Variants of a minibinder against a Streptomyces LexA DNA-binding domain protein

Target sequence: MSADGPRYLTDRQEQIAKVIVEWTDLYGYPPTVREIGAAVGLRSPATVAHHLQIMESKGVLSRVPGRHRSYQVHRL

Starting binder sequence: SPELSLAEKERIFEENLPLIEELVSRLPEEGRRFVRENAEFFKKVFLEFARDYAAAGPADQEEAILEAIEVVLGN

Folding the sequences together gives this model.
Amino acid sequence: MSADGPRYLTDRQEQIAKVIVEWTDLYGYPPTVREIGAAVGLRSPATVAHHLQIMESKGVLSRVPGRHRSYQVHRL
Amino acid sequence: SPELSLAEKERIFEENLPLIEELVSRLPEEGRRFVRENAEFFKKVFLEFARDYAAAGPADQEEAILEAIEVVLGN
């Protein structure tokens, strides 16, 4: 469980963070949940949303409730 | 498309427990213990996609369960 030291994100969650940063750099606005899922190969939007909720609870990203394009990454 | 009741979603979950347990068994012992200790969260995640799960073919069903396991492992 803690064999990896102080790491807070899974590999998938790091991939999600990278997609958000790179997408935002490229387009000037963050991706939607569906766009994130497509980019990282996750089939279910519910699963993507749970990853994002976990990452938000860890302080890695924030969002504006009710806005589709509002995820901002704070730690890479 | 019509929504499923909670009872219908729970039935889908229960019907698929053998597959869920098989996929969890592929994890290292530490991961298996963690998922079992967080079984309520796994069930919550599963119920949110139960309708789409029930409509999917076997390969997509397996992938959905693996995705939910991954979410739980990252909690």
């Amino acid at each position: 469980m803690s064999a990896d030291g102080p790491r807070y994100l899974t590999d998938r969650q790091e991939q999600i963070a990278k997609v958000i940063v790179e997408w935002t750099d490229l387009y000037g606005y963050p991706p939607t949940v569906r766009e994130i899922g497509a980019a990282v190969g996750l089939r279910s939007p519910a699963t993507v949303a749970h990853h994002l909720q976990i990452m938000e609870s860890k302080g890695v990203l924030s969002r504006v409730p009710g806005r589709h394009r509002s995820y901002q990454v704070h730690r890479l | 498309s019509p929504e499923l009741s909670l009872a219908e979603k729970e039935r889908i979950f229960e019907e698929n427990l053998p597959l869920i347990e098989e996929l969890v068994s592929r994890l290292p012992e530490e991961g298996r213990r963690f998922v079992r200790e967080n079984a309520e969260f796994f069930k919550k995640v599963f119920l949110e996609f139960a309708r789409d799960y029930a409509a999917a073919g076997p390969a997509d069903q397996e992938e959905a369960i693996l995705e939910a396991i991954e979410v739980v492992l990252g909690n």

The target was a LexA repressor DNA-binding domain-containing protein from an unclassified Streptomyces, possibly one domain of it. The site comprised target residues R12, Q13, A46, T47, H50, H51, I54 and K58 in helices, and T10, G41, L42, R43 and S44 in loops. The 75-residue binder faced it with helices 2 and 3.

All structures and effects on binding came from a prediction model rather than from measurement, so they are presumably sensible guesses. Each candidate was made from and compared with the parent sequence, meaning the best design up to that point.

The first candidate carried V45Y in binder helix 2, which was predicted to be very harmful. V45 had rested against target H50, and with tyrosine there the model could not place the binder with confidence. The aromatic ring was probably too large for the space beside the histidine.

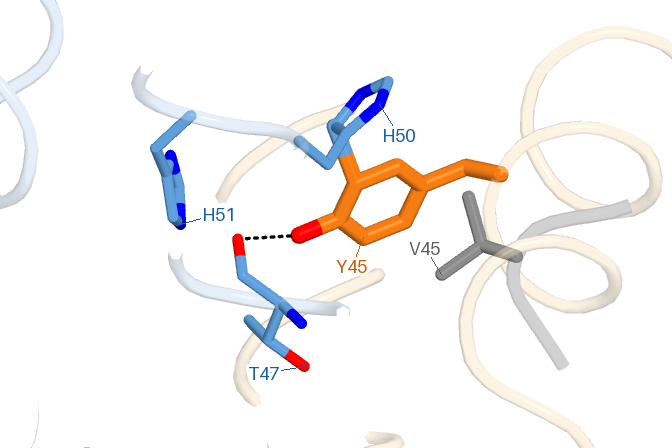
V45Y near target T47, H50 and H51, with the old side chain gray, the new one orange and target residues blue. Here and below, any dashes link polar atoms that lie close in one sampled model; the text counts only contacts that most of the models share.

L73V, near the end of helix 3, came out far behind in the prediction. L73 had only grazed target T10, yet the candidate had no reliable binding position. So slight a contact did not explain the loss. Valine favors helices less than leucine does, and the cost may have arisen within the binder's own fold.

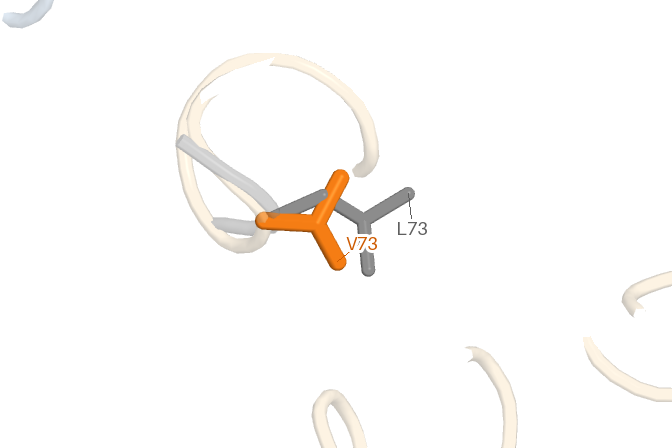
L73V on the binder, with no target residue near enough to be drawn.

With E70Q in helix 3, predicted affinity decreased sharply. E70 had lain against target R12 and formed a salt bridge with it, whereas the glutamine version gave no trustworthy complex. Glutamine has nearly the shape of glutamate without the charge, which suggested that the charge mattered here.

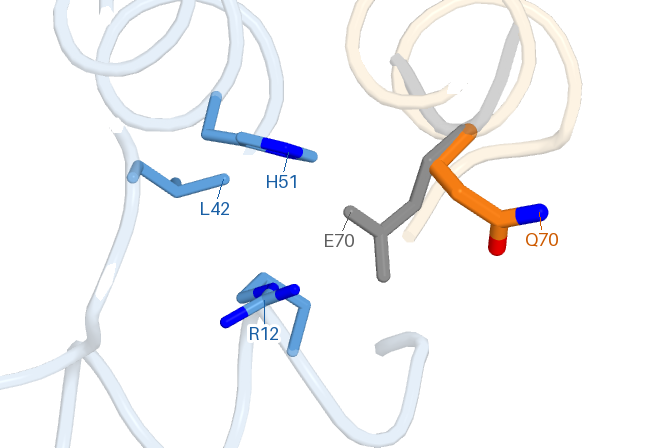
E70Q beside target R12, L42 and H51.

The next candidate combined F41T in helix 2 with E70W in helix 3, and the modelled interface deteriorated severely. In the parent sequence, F41 had brushed target H50 and E70 had paired with target R12. No dependable arrangement emerged after the change. Removing the acid could have been enough, but losing the phenylalanine ring may also have loosened the binder.

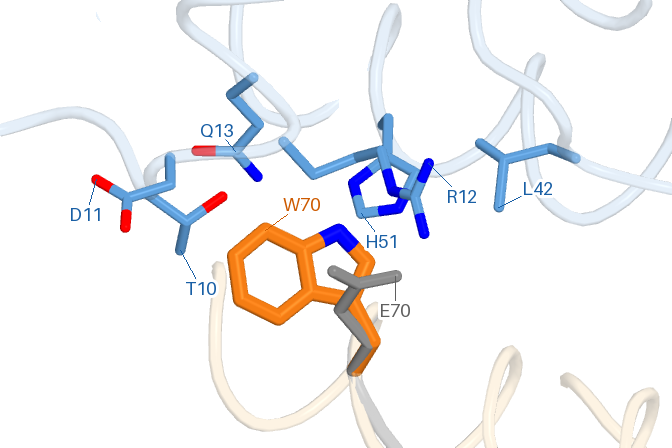
E70W among target T10, D11, R12, Q13, L42 and H51.

G74L, at the tip of helix 3, gave much lower predicted affinity. The backbone of G74 had made hydrogen bonds to target Q13 and K58, and with leucine the binder's placement became uncertain. Glycine permits close approach and the unusual backbone angles common at helix ends, either of which those bonds may have required.

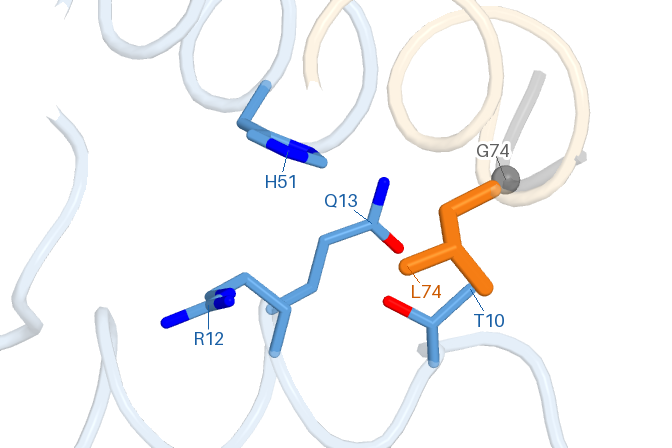
G74L with target T10, R12, Q13 and H51.

D60E, early in helix 3, was predicted to be helpful. D60 had formed a salt bridge with target R43, while the longer E60 made only glancing contact with that arginine. The contacts therefore did not account for the gain, though glutamate's greater preference for helices might have contributed. This candidate became the parent sequence.

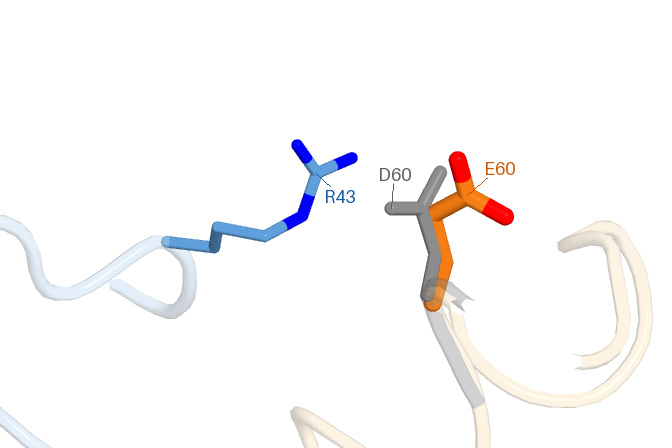
D60E next to target R43.

On that background, V45R in helix 2 lowered predicted affinity greatly. The valine had sat against target H50, and the arginine candidate could not be confidently docked. Tyrosine and arginine differ in chemistry but are both much larger than valine, so limited room was a plausible explanation for both results.

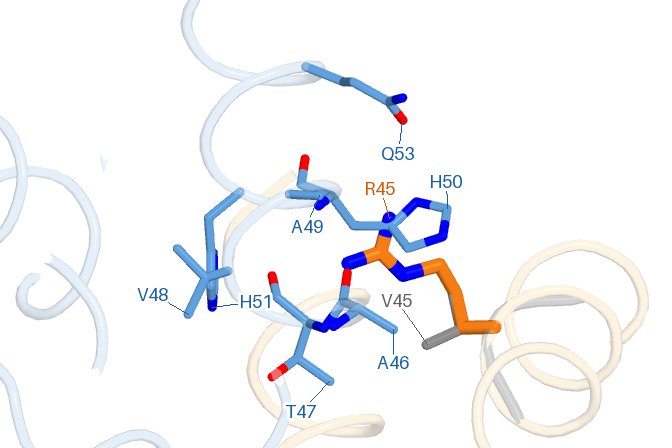
V45R facing the target stretch from A46 to H51, along with Q53.

E60Q and E63L were made together in helix 3, and the pair came out behind in the prediction. Q60 skimmed target R43 much as E60 had. E63 had leaned on the same arginine, but L63 kept no consistent contact with the target. Removing negative charge near R43 probably weakened the attraction, although the share of each mutation was unresolved.

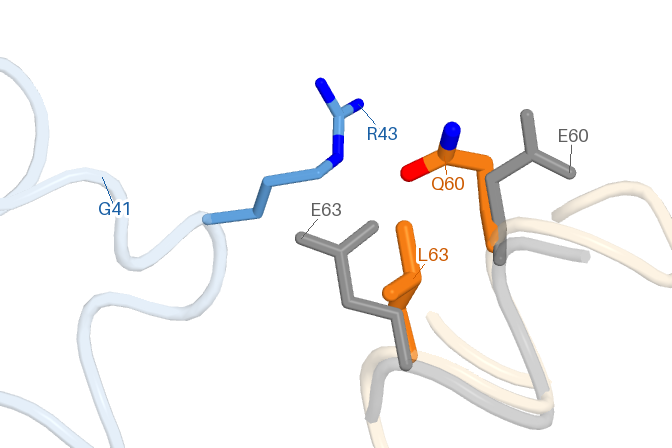
E60Q and E63L near target G41 and R43.

V71Y in helix 3 was predicted to be strongly harmful. V71 had nestled among target T47, H50 and H51, and the model found no convincing complex for its replacement. These residues lie on neighboring turns of a target helix, where there seemed to be space for a compact side chain but not a phenol ring.

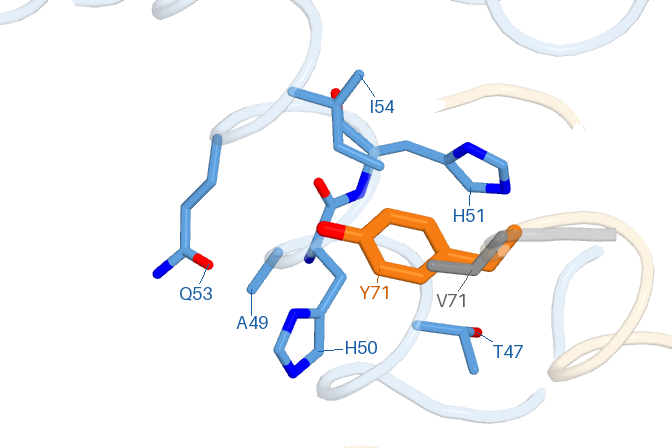
V71Y with target T47, A49, H50, H51, Q53 and I54.

The candidate with E70D in helix 3 fell far behind the parent sequence in the prediction. Aspartate retained the charge that E70 had offered target R12, but the binding position was no longer well defined. Taken with E70Q, this suggested that the salt bridge and packing depended on glutamate's reach as well as its charge.

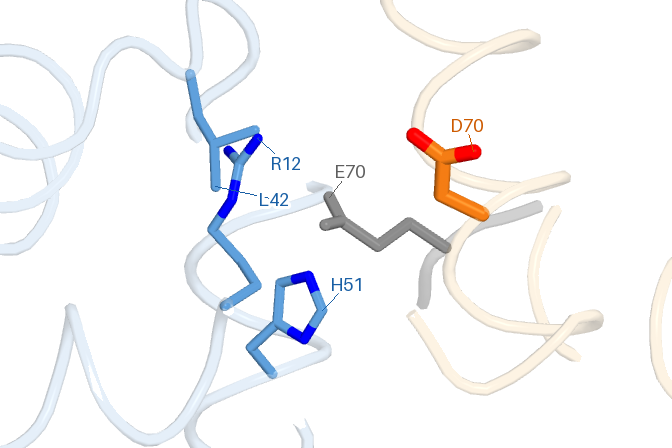
E70D alongside target R12, L42 and H51.

When V71H was paired with G74L in helix 3, predicted affinity decreased greatly. The binder adopted a different pose. H71 had no persistent target contact in place of the valine's packing against target T47, H50 and H51. L74 lay against target V60, whereas the glycine backbone had bonded to target Q13 and K58. G74L had already been very harmful alone in the prediction, so the histidine's own effect could not be judged.

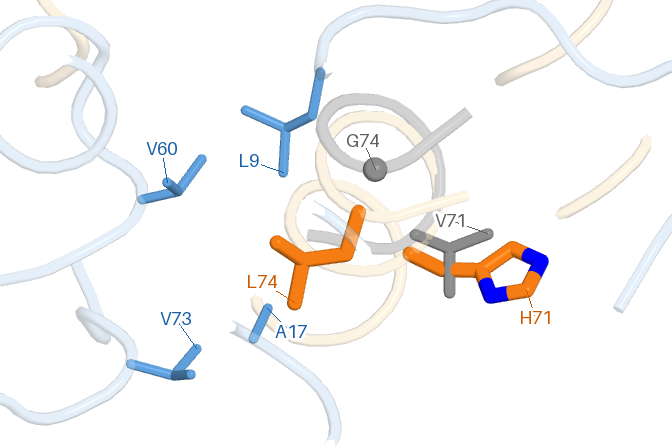
V71H and G74L with target L9, A17, V60 and V73.

E70Y with V71A, adjacent mutations in helix 3, made the modelled interface deteriorate badly. No credible placement remained from which to read new contacts. Tyrosine could not reproduce the salt bridge to target R12, and alanine would presumably fill less of the space at target T47, H50 and H51. Either change or both could have been responsible.

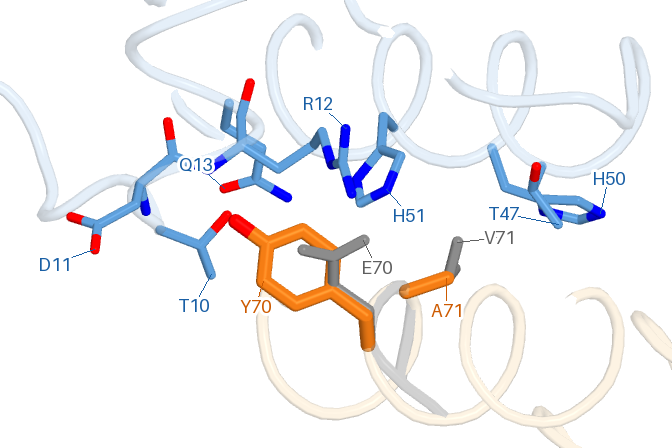
E70Y and V71A amid target T10, D11, R12, Q13, T47, H50 and H51.

For E67W, in the middle of helix 3, predicted affinity was far lower. E67 had fitted against target L42, R43 and T47, with hydrogen bonds to T47 and to the backbone of R43 and S44. The tryptophan candidate lacked a reliable bound structure. A bulky indole cannot accept hydrogen bonds as a carboxylate does, and it probably crowded the target loop as well.

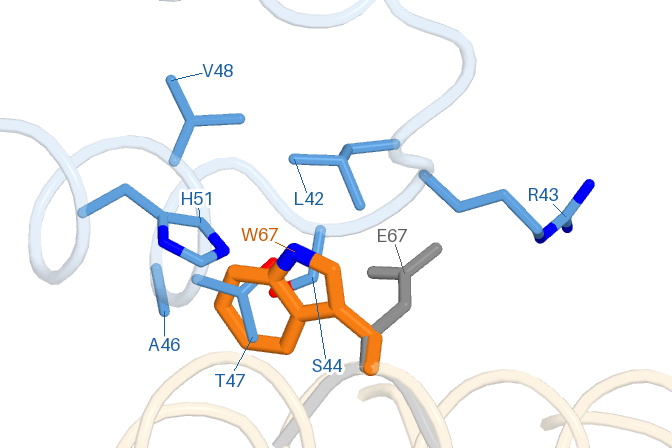
E67W by target L42, R43, S44, A46, T47, V48 and H51.

A64L and E67D were combined in helix 3, and predicted affinity increased greatly. A64 had made no lasting contact, whereas L64 lay against target R43. D67 gave up the glutamate's hydrogen bonds to target R43, S44 and T47, stayed against target L42, and formed a salt bridge with target R12. Helix 2 also gained packing, with binder F41 against target H50 and binder F49 against target S44.

Leucine can cover the aliphatic stem of an arginine, and the shorter acid may have let the binder settle closer. Neither mutation was tested alone, so the gain belonged to the pair. Both joined E60 in the parent sequence.

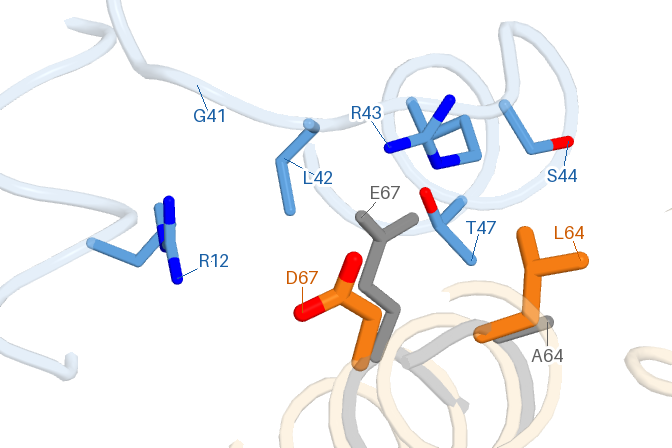
A64L and E67D with target R12, G41, L42, R43, S44 and T47.

D67L, made on this parent sequence, was predicted to be highly harmful. D67 had paired with target R12 and touched target L42, but the binder now took another pose, with L67 against target H50, H51 and I54. Since both glutamate and aspartate had supported binding in the model, an acid here seemed to help set the binder's orientation.

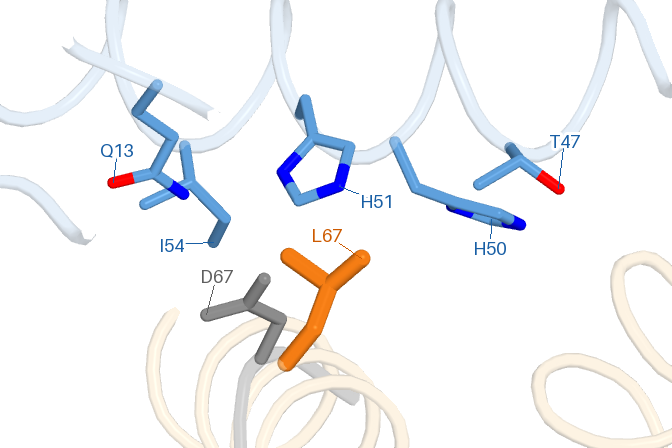
D67L with target Q13, T47, H50, H51 and I54.

The candidate carrying L64F and D67P in helix 3 came out a long way behind in the prediction. L64 had covered target R43 and D67 had engaged target R12 and L42, but the new sequence could not be positioned with any certainty. Proline removed the charge and probably distorted the helix, leaving it unclear whether phenylalanine alone would have been tolerated.

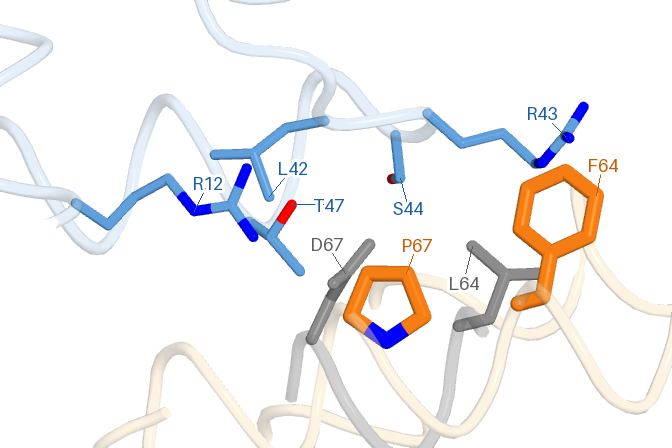
L64F and D67P near target R12, L42, R43, S44 and T47.

With A68G and V71I, also in helix 3, predicted affinity decreased steeply. A68 had only just reached target T47, while V71 had sat among target T47, H50 and H51. The modelled complex was too uncertain to interpret. Glycine may have destabilized the helix, or isoleucine's extra carbon may have overfilled a snug space, and this candidate could not distinguish the two.

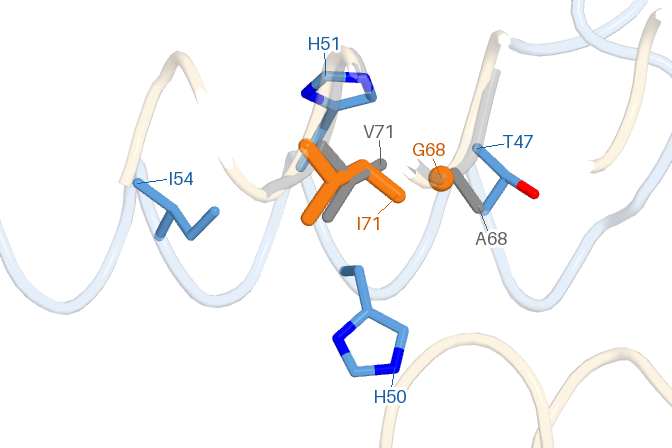
A68G and V71I opposite target T47, H50, H51 and I54.

The best design overall carried D60E, A64L and E67D. It came out far ahead of the starting binder in the prediction, and its interface was modelled with confidence.

Final binder sequence: SPELSLAEKERIFEENLPLIEELVSRLPEEGRRFVRENAEFFKKVFLEFARDYAAAGPAEQEELILDAIEVVLGN

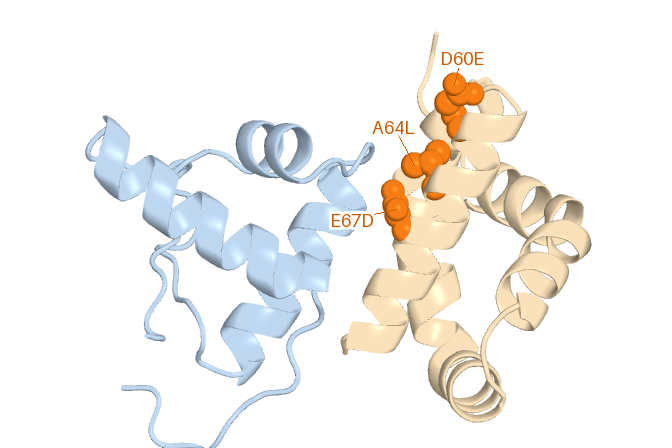
The whole final complex, with the target pale blue, the binder pale orange and the side chains changed by D60E, A64L and E67D as orange spheres.

The predictions favored an acidic helix laid across the target's arginines. Binder D67 and E70 formed salt bridges with target R12, and no tested substitute matched glutamate at position 70. Target R43 formed a salt bridge with binder E63 and was flanked by binder E60 and L64, with the evidence for L64 and D67 applying to them as a pair.

At the target helix bearing T47, H50 and H51, the predictions favored compact hydrophobic side chains, with valine at binder positions 45 and 71. Around them, binder F41 met target H50 and I54, binder F49 met target S44 and T47, and binder E48 hydrogen-bonded to target H50. Glycine at binder position 74 offered its backbone to target Q13 and K58, while binder N75 rested on target I54.

The modelled results argued against large side chains at binder positions 45, 71 and 74, against shortening or neutralizing E70, and against giving up the acid at 67 or those at 60 and 63 together. More tentatively, they argued against placing weaker helix formers within helix 3, even at positions that scarcely reached the target.